Interviewer: What surface does the binder cover on this cupin domain-containing protein?
The target sequence is MRASSRRKLTFVGGITNELLSPNLGRQLELLRCTFPPGSESGKEPYTHQGEEAGYVISGELDLWIGERHVVLREGDSFAFASDLPHRYANNNERECVVVWAITPPSY
The starting minibinder, 77 residues long, is MNVLSEEQEEEIARILLEMVQFYREFRKKMKKLKKKLEESEDGEEAEKLEEEMEEEMEEFEEEMEEFMERMREVASQ

Predicted structure:
Amino acid sequence: MRASSRRKLTFVGGITNELLSPNLGRQLELLRCTFPPGSESGKEPYTHQGEEAGYVISGELDLWIGERHVVLREGDSFAFASDLPHRYANNNERECVVVWAITPPSY
Amino acid sequence: MNVLSEEQEEEIARILLEMVQFYREFRKKMKKLKKKLEESEDGEEAEKLEEEMEEEMEEFEEEMEEFMERMREVASQ
Repeated sequence: MRASSRRKLTFVGGITNELLSPNLGRQLELLRCTFPPGSESGKEPYTHQGEEAGYVISGELDLWIGERHVVLREGDSFAFASDLPHRYANNNERECVVVWAITPPSY
Repeated sequence: MNVLSEEQEEEIARILLEMVQFYREFRKKMKKLKKKLEESEDGEEAEKLEEEMEEEMEEFEEEMEEFMERMREVASQ
């Protein structure tokens, strides 16, 4: 799918997600997520069913998963079970871009 | 400096899809083993199930590291 034809979703704090692969049989979601400086998923961790994995294209992202806190940097990848409480934030002055795969789709 | 091409991003995305599908299958397998362990009434059987779960965890960690390394390799080209 060409980038210019991608569907774009905007969340609280200006986070935008571009759908990279429309509906992979309703079992998978692939997003290019752009996090402006200071943006976050929310103040409270949340959960949903499934699994998630991602790769940081550029910038840095703080990720809290269960009792852990990690700072992901360009070139880092991650994976976690979505039923663990999780949240994320870009606490930097630069934009962060992440390619994010989710099963099942959460949108 | 290391701006990824559209083609590199797409390949990384494909690897991520493989990775998350693998993770999902691993979790299904571990849930089955955990259930068998909870139902076990034989100490020898329980010990064998725990050993199998440890082996699966090690294999999972190796495969996940390989996925992560593949993505780094794509990004370096």

Designer: It covers a face of beta strands and neighbouring loops, with both nonpolar and charged side chains. Its first helix makes most of the contacts, and its second adds a few. All structures and binding effects here are computed, not measured.

Interviewer: What happens in the first round, with A13Y+R24N?

Designer: The variant is a far poorer predicted binder. Binder Ala13 rests on target Leu30; tyrosine reaches further and hydrogen-bonds to the target backbone, while binder Asn24 keeps arginine's contact with target Glu51. Binder Leu16 and Leu17 each lose a contact, so the bulky ring may displace the helix, though neither substitution is isolated.

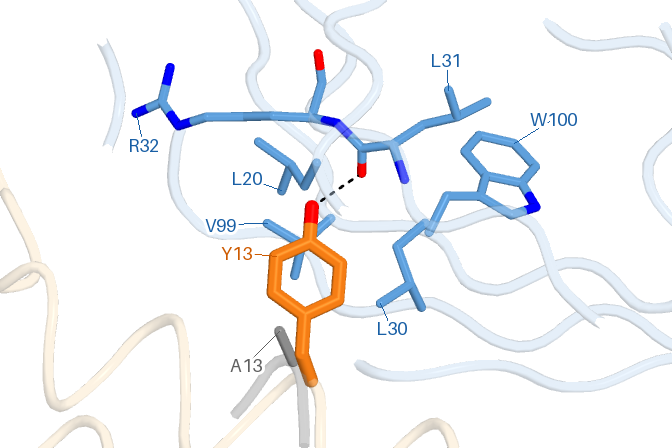
A13Y near target Leu30, Leu31 and Arg32, with the old side chain gray, the new one orange and target residues blue. The close-ups each come from a single predicted structure, whose polar contacts are dashed; the description keeps to bonds found in a majority of the models.

Interviewer: And R72I, on the second helix?

Designer: It is predicted to be strongly deleterious. Binder Arg72 only grazes target Gly75, and isoleucine makes no lasting contact. So small a loss doesn't explain the result.

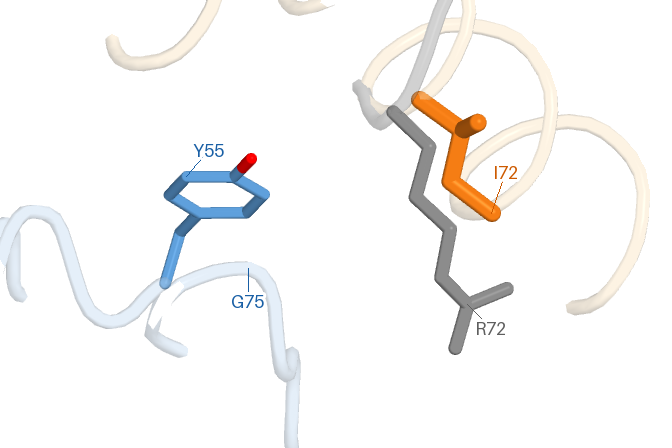
R72I beside target Tyr55 and Gly75.

Interviewer: What about Y23F?

Designer: That is predicted to be neutral. The binder's ring still lies against target Glu51, Ala79 and Phe80, and touches Ala81 without tyrosine's hydrogen bond to its backbone. The hydroxyl appears dispensable.

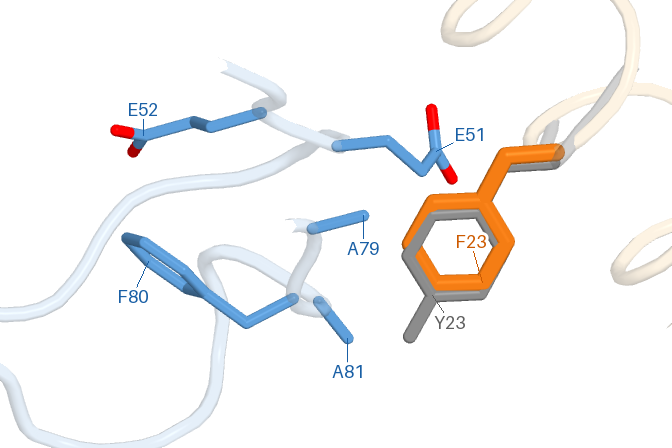
Y23F with target Glu51, Ala79, Phe80 and Ala81.

Interviewer: How does L16H+L17Q fare?

Designer: It gives a much poorer predicted binder, with no reliable placement. Binder Leu16 normally covers target Ala53, Gly54, Tyr55 and Val99, while binder Leu17 meets target Leu24, Leu28 and Leu30. Burying polar groups on these greasy patches is probably costly, although either substitution could be responsible.

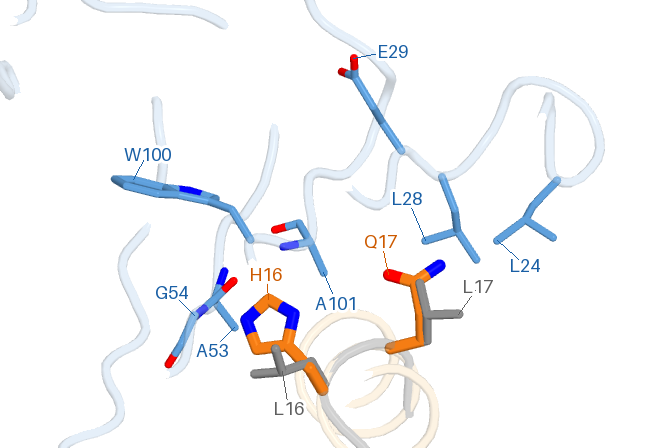
L16H+L17Q laid onto the earlier design's pose, near target Leu24, Leu28, Ala53 and Gly54.

Interviewer: What does Y23W do?

Designer: The prediction is heavily deleterious, and the binding pose becomes uncertain. Since phenylalanine is tolerated, tryptophan's double ring is probably too large for the spot beside target Ala79 and Phe80.

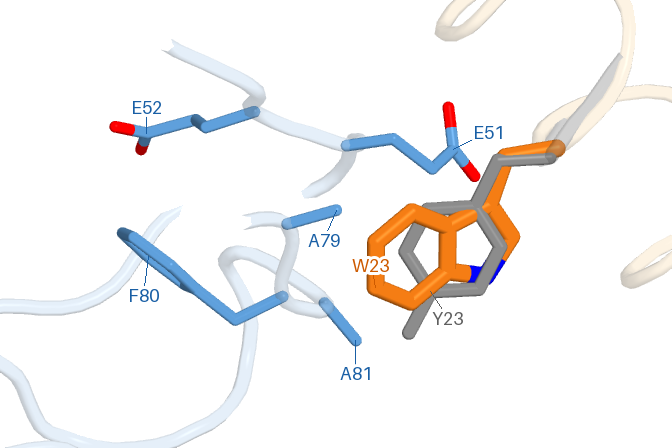
Y23W near target Glu51, Ala79 and Phe80.

Interviewer: And R27L?

Designer: This is a far poorer predicted binder, lacking a dependable pose. Binder Arg27 forms salt bridges with target Glu51 and Asp83 and hydrogen-bonds to the Gly50 backbone. Leucine can do neither, and its branched shape may also fit badly.

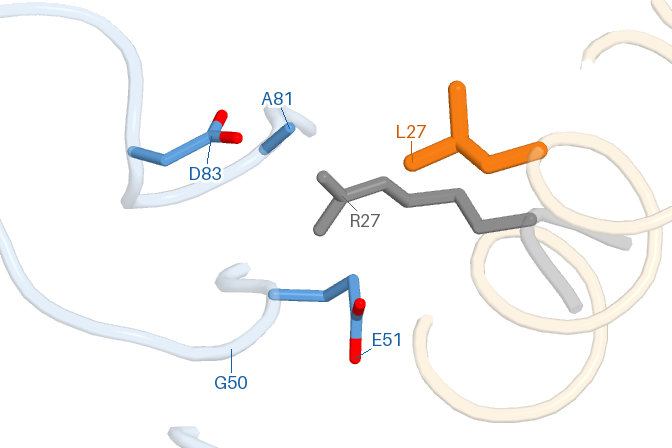
R27L among target Gly50, Glu51, Ala81 and Asp83.

Interviewer: What comes of E9D?

Designer: It is predicted to be severely deleterious, leaving the binder's position unresolved. Binder Glu9 pairs with target Arg32 and leans on Ile57. Aspartate keeps the charge but is one carbon shorter, so reach probably matters; it also favors helices less.

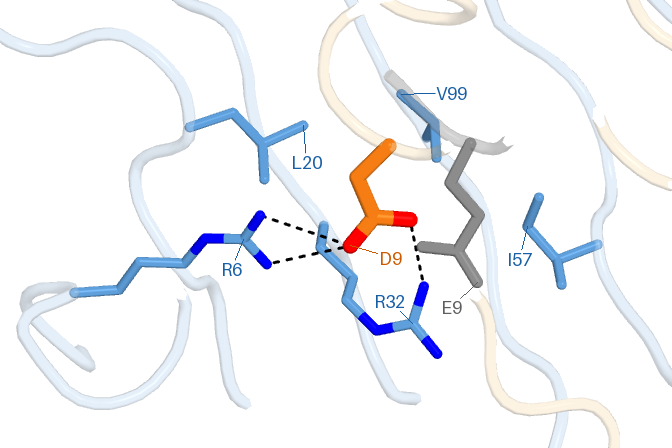
E9D with target Arg32 and Ile57.

Interviewer: Next, E10M+M68R?

Designer: The pair makes a better predicted binder and becomes the incumbent. Binder Glu10 has no steady partner, whereas methionine reaches target Leu20. Binder Arg68 only brushes target Ser77, where methionine packed. The new hydrophobic contact is a plausible cause, but the substitutions aren't separated.

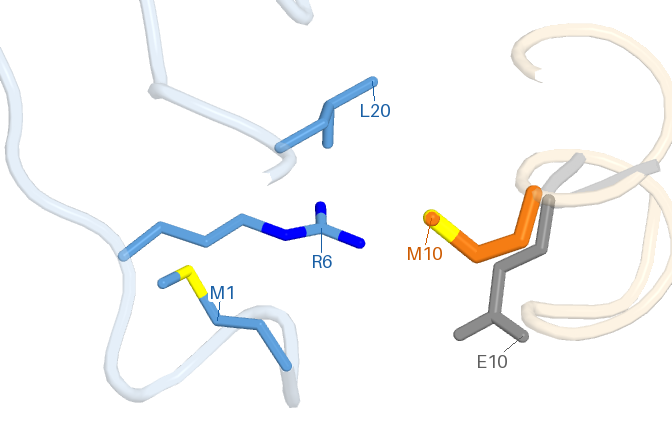
E10M near target Arg6 and Leu20.

Interviewer: How about M1S+L16V?

Designer: Together they are predicted to be beneficial, and both carry forward. Neither residue at binder position 1 holds a target contact. Binder Val16 keeps target Ala53, Gly54 and Val99 but releases Tyr55; binder Val20 gains target Ala53, while binder Tyr23 loses packing on target Ala81. A smaller side chain may seat the helix better, though serine could contribute.

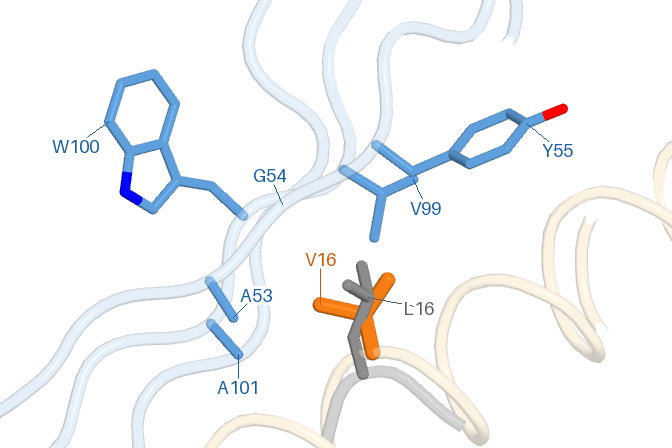
L16V against target Ala53, Gly54, Tyr55 and Val99.

Interviewer: What follows from V16A+R24Y?

Designer: A much poorer predicted binder. Alanine scarcely reaches the patch that binder Val16 covers. Binder Tyr24 keeps target Glu51 and adds Pro105, but binder Tyr23 loses its hydrogen bond. An underfilled patch could be the cause, as could the new ring.

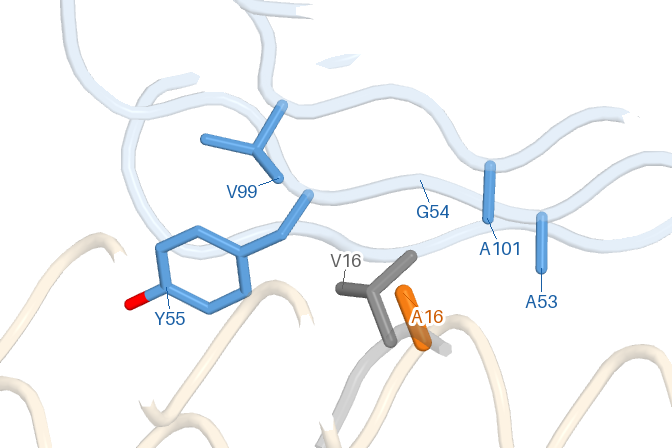
V16A over target Ala53, Gly54, Val99 and Ala101.

Interviewer: And I12L+M71R?

Designer: That combination is predicted to be strongly deleterious. Both binder positions still touch target Tyr55, and arginine adds a hydrogen bond to target Ser77, though binder Glu6 loses a salt bridge with target Arg6. Altered shape or a partly buried charge beside the tyrosine may be unfavorable.

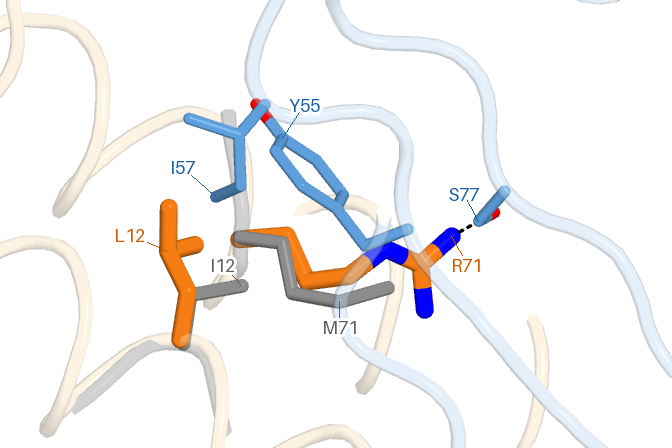
I12L+M71R around target Tyr55, Ile57 and Ser77.

Interviewer: What about L17V+R24Q?

Designer: The predicted effect is neutral, so the incumbent stays. Binder position 17 keeps target Leu28 and trades Leu24 for Leu30, remaining nonpolar among leucines. Glutamine, like arginine, lies against target Glu51, and also meets Thr103.

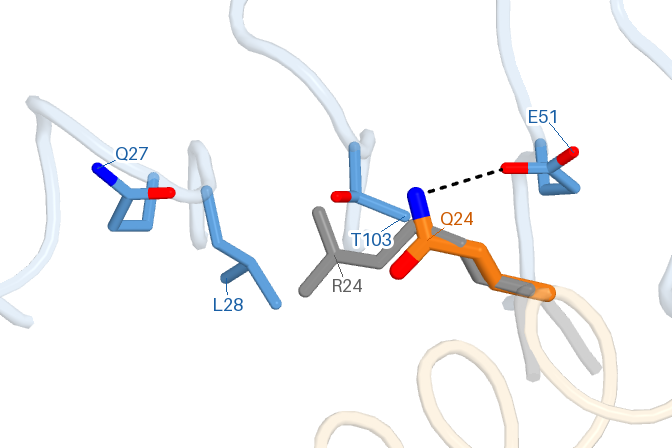
R24Q near target Leu28, Glu51 and Thr103.

Interviewer: How does N2W+M71L compare?

Designer: It is neither a better nor a poorer predicted binder. Tryptophan gives up binder Asn2's faint touch on target Glu74, and leucine preserves methionine's hydrophobic contact with target Tyr55. Binder Glu6's salt bridge disappears here too, so that bridge seems inessential.

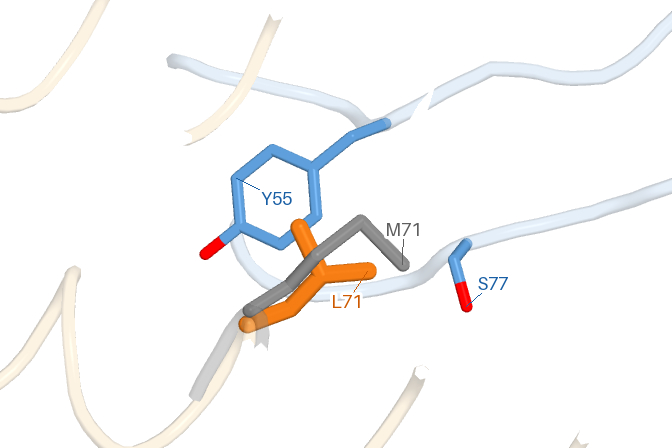
M71L beside target Tyr55 and Ser77.

Interviewer: And E6K+R24W?

Designer: This one is a poorer predicted binder. Lysine loses binder Glu6's hydrogen bond to target Ala3 and salt bridge with target Arg6, which might now repel it. Tryptophan retains arginine's contact with target Glu51 but offers no complementary charge. Either could account for the decline.

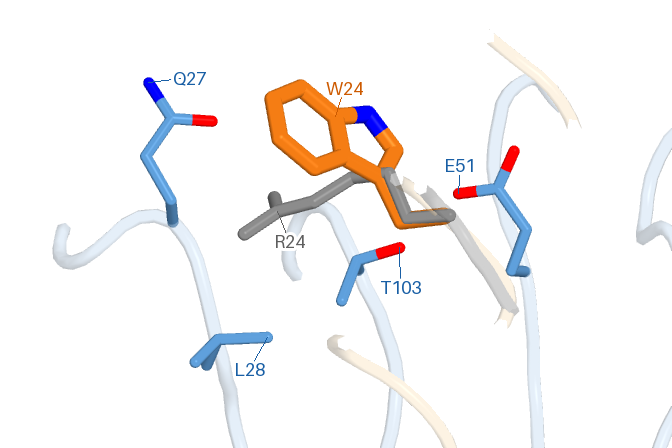
R24W near target Leu28, Glu51 and Thr103.

Interviewer: What happens with E9N+R27E?

Designer: They are predicted to be highly deleterious, and no trustworthy pose emerges. Asparagine cannot form binder Glu9's salt bridge with target Arg32. Glutamate replacing binder Arg27 would face target Glu51 and Asp83, probably repelling both.

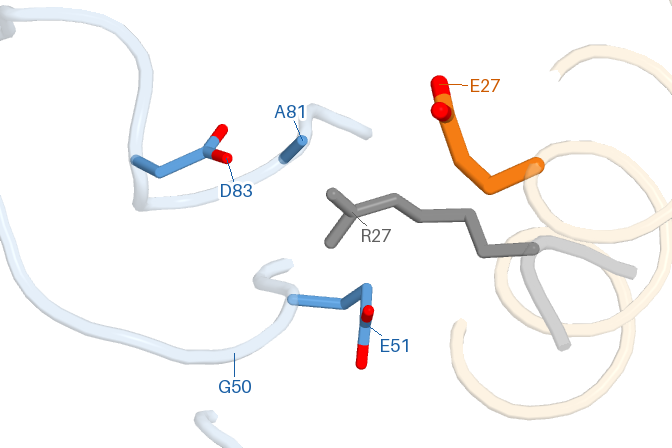
R27E facing target Glu51 and Asp83.

Interviewer: What about Q21L+R27M?

Designer: This round is predicted to be neutral, leaving the incumbent in place. Binder position 21 stays on target Leu28, while binder Met27 loses arginine's polar bonds and just skims target Glu51 and Ala81. The salt bridges are therefore not indispensable here. Flexible methionine may fit where leucine didn't, or binder Leu21 may compensate.

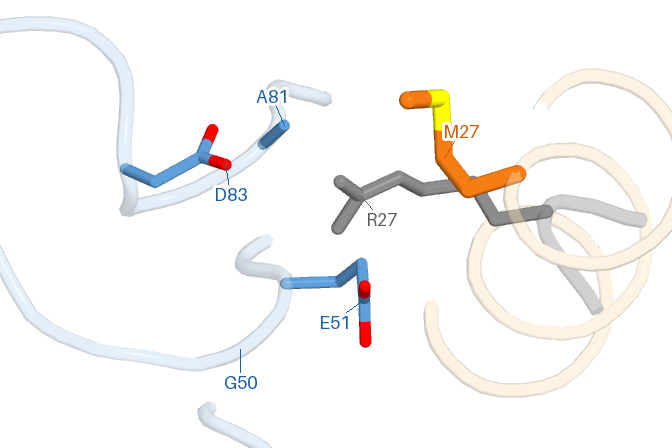
R27M with target Glu51, Ala81 and Asp83.

Interviewer: And E9G+A75Y?

Designer: The result is a far poorer predicted binder whose placement is unclear. Glycine removes binder Glu9's contacts with target Arg32 and Ile57 and may loosen the helix. Tyrosine could also crowd target Tyr55, which binder Ala75 lightly touches.

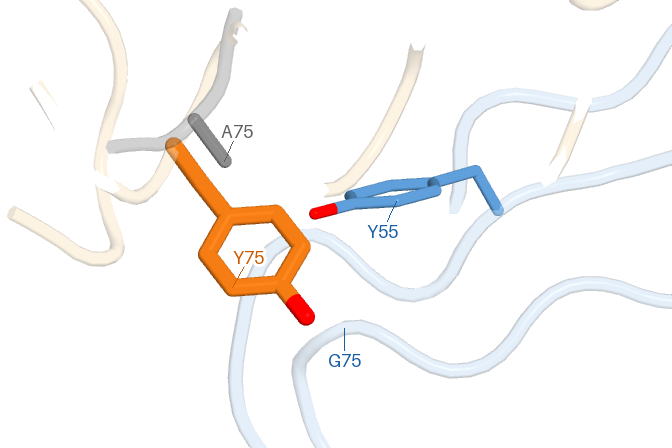
A75Y laid onto the earlier design's pose, near target Tyr55 and Gly75.

Interviewer: What does V20L do?

Designer: It is predicted to be beneficial and becomes the incumbent. Binder Leu20 keeps valine's contacts with target Glu51, Glu52, Ala53, Ala101 and Thr103, and adds Ile102. Binder Ile12 also gains target Val99. Fuller packing seems to outweigh the losses, which include binder Arg27's bridge to target Asp83.

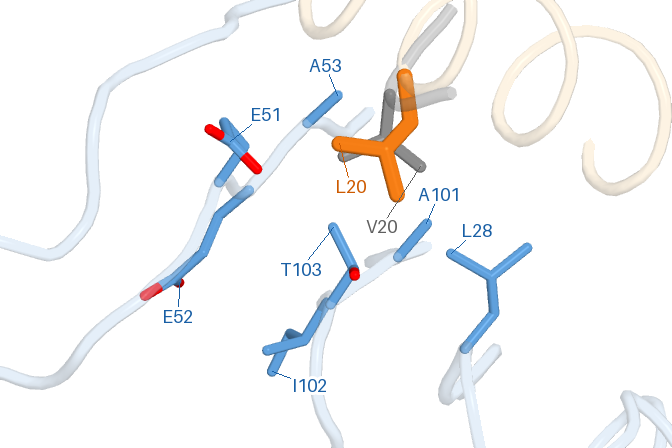
V20L among target Glu51, Ala53, Ala101, Ile102 and Thr103.

Interviewer: And M19L?

Designer: Its predicted effect is neutral, so methionine stays. Binder Met19 rests on target Gly54 and Ser77, whereas leucine makes only glancing contacts around target Ser77 and Ala79. Binder Met64 gains target Phe78, which may offset that.

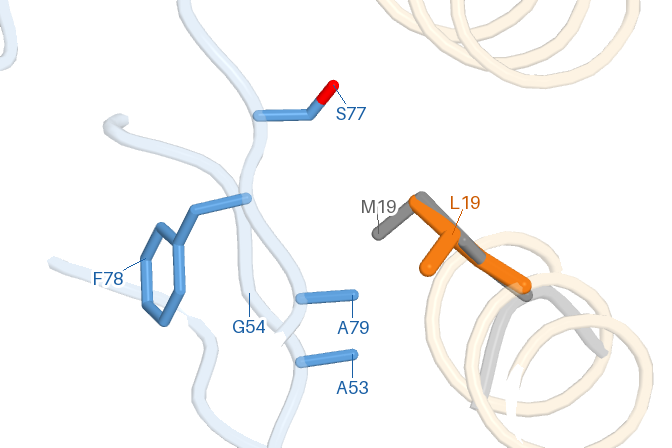
M19L near target Gly54, Ser77, Phe78 and Ala79.

Interviewer: Which design is best overall?

Designer: The one carrying M1S+E10M+L16V+V20L+M68R, a far better predicted binder than the start, with a confidently modelled interface.
Its sequence is SNVLSEEQEMEIARIVLEMLQFYREFRKKMKKLKKKLEESEDGEEAEKLEEEMEEEMEEFEEEMEEFRERMREVASQ

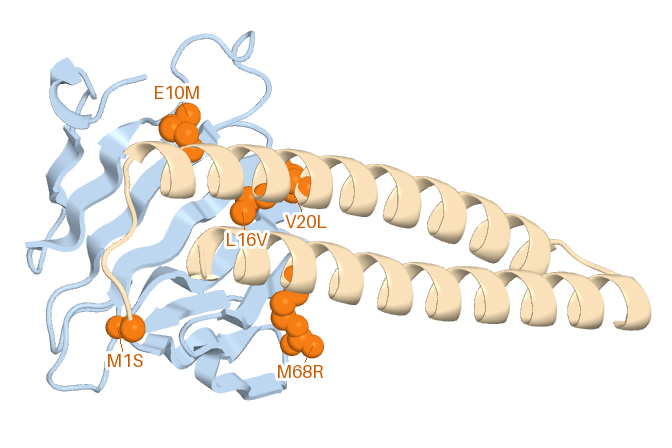
The final complex, with the target pale blue, the binder pale orange and side chains that differ from the start as orange spheres.

Interviewer: So what does this target want from a binder?

Designer: The predictions favor a helix with well-sized nonpolar side chains. That means leucine at binder position 20, against target Ala53 and Ile102, and a single aromatic ring at 23, against target Ala79 and Phe80. Paired substitutions also point to methionine at binder position 10, valine at 16, and nonpolar residues at 17 and 71, with alanine kept at 13.

Around that core, they favor binder Glu9 reaching target Arg32, and binder Arg27 facing target Glu51, though methionine is tolerated there alongside Q21L. Binder Arg72 is worth keeping; in the final model it pairs with target Asp76.

They disfavor shortening binder Glu9, tryptophan at 23, leucine at 27 and isoleucine at 72. Less certainly, they count against polar residues at 16 and 17, and like charges facing each other. Extra contacts alone do not ensure a better predicted binder.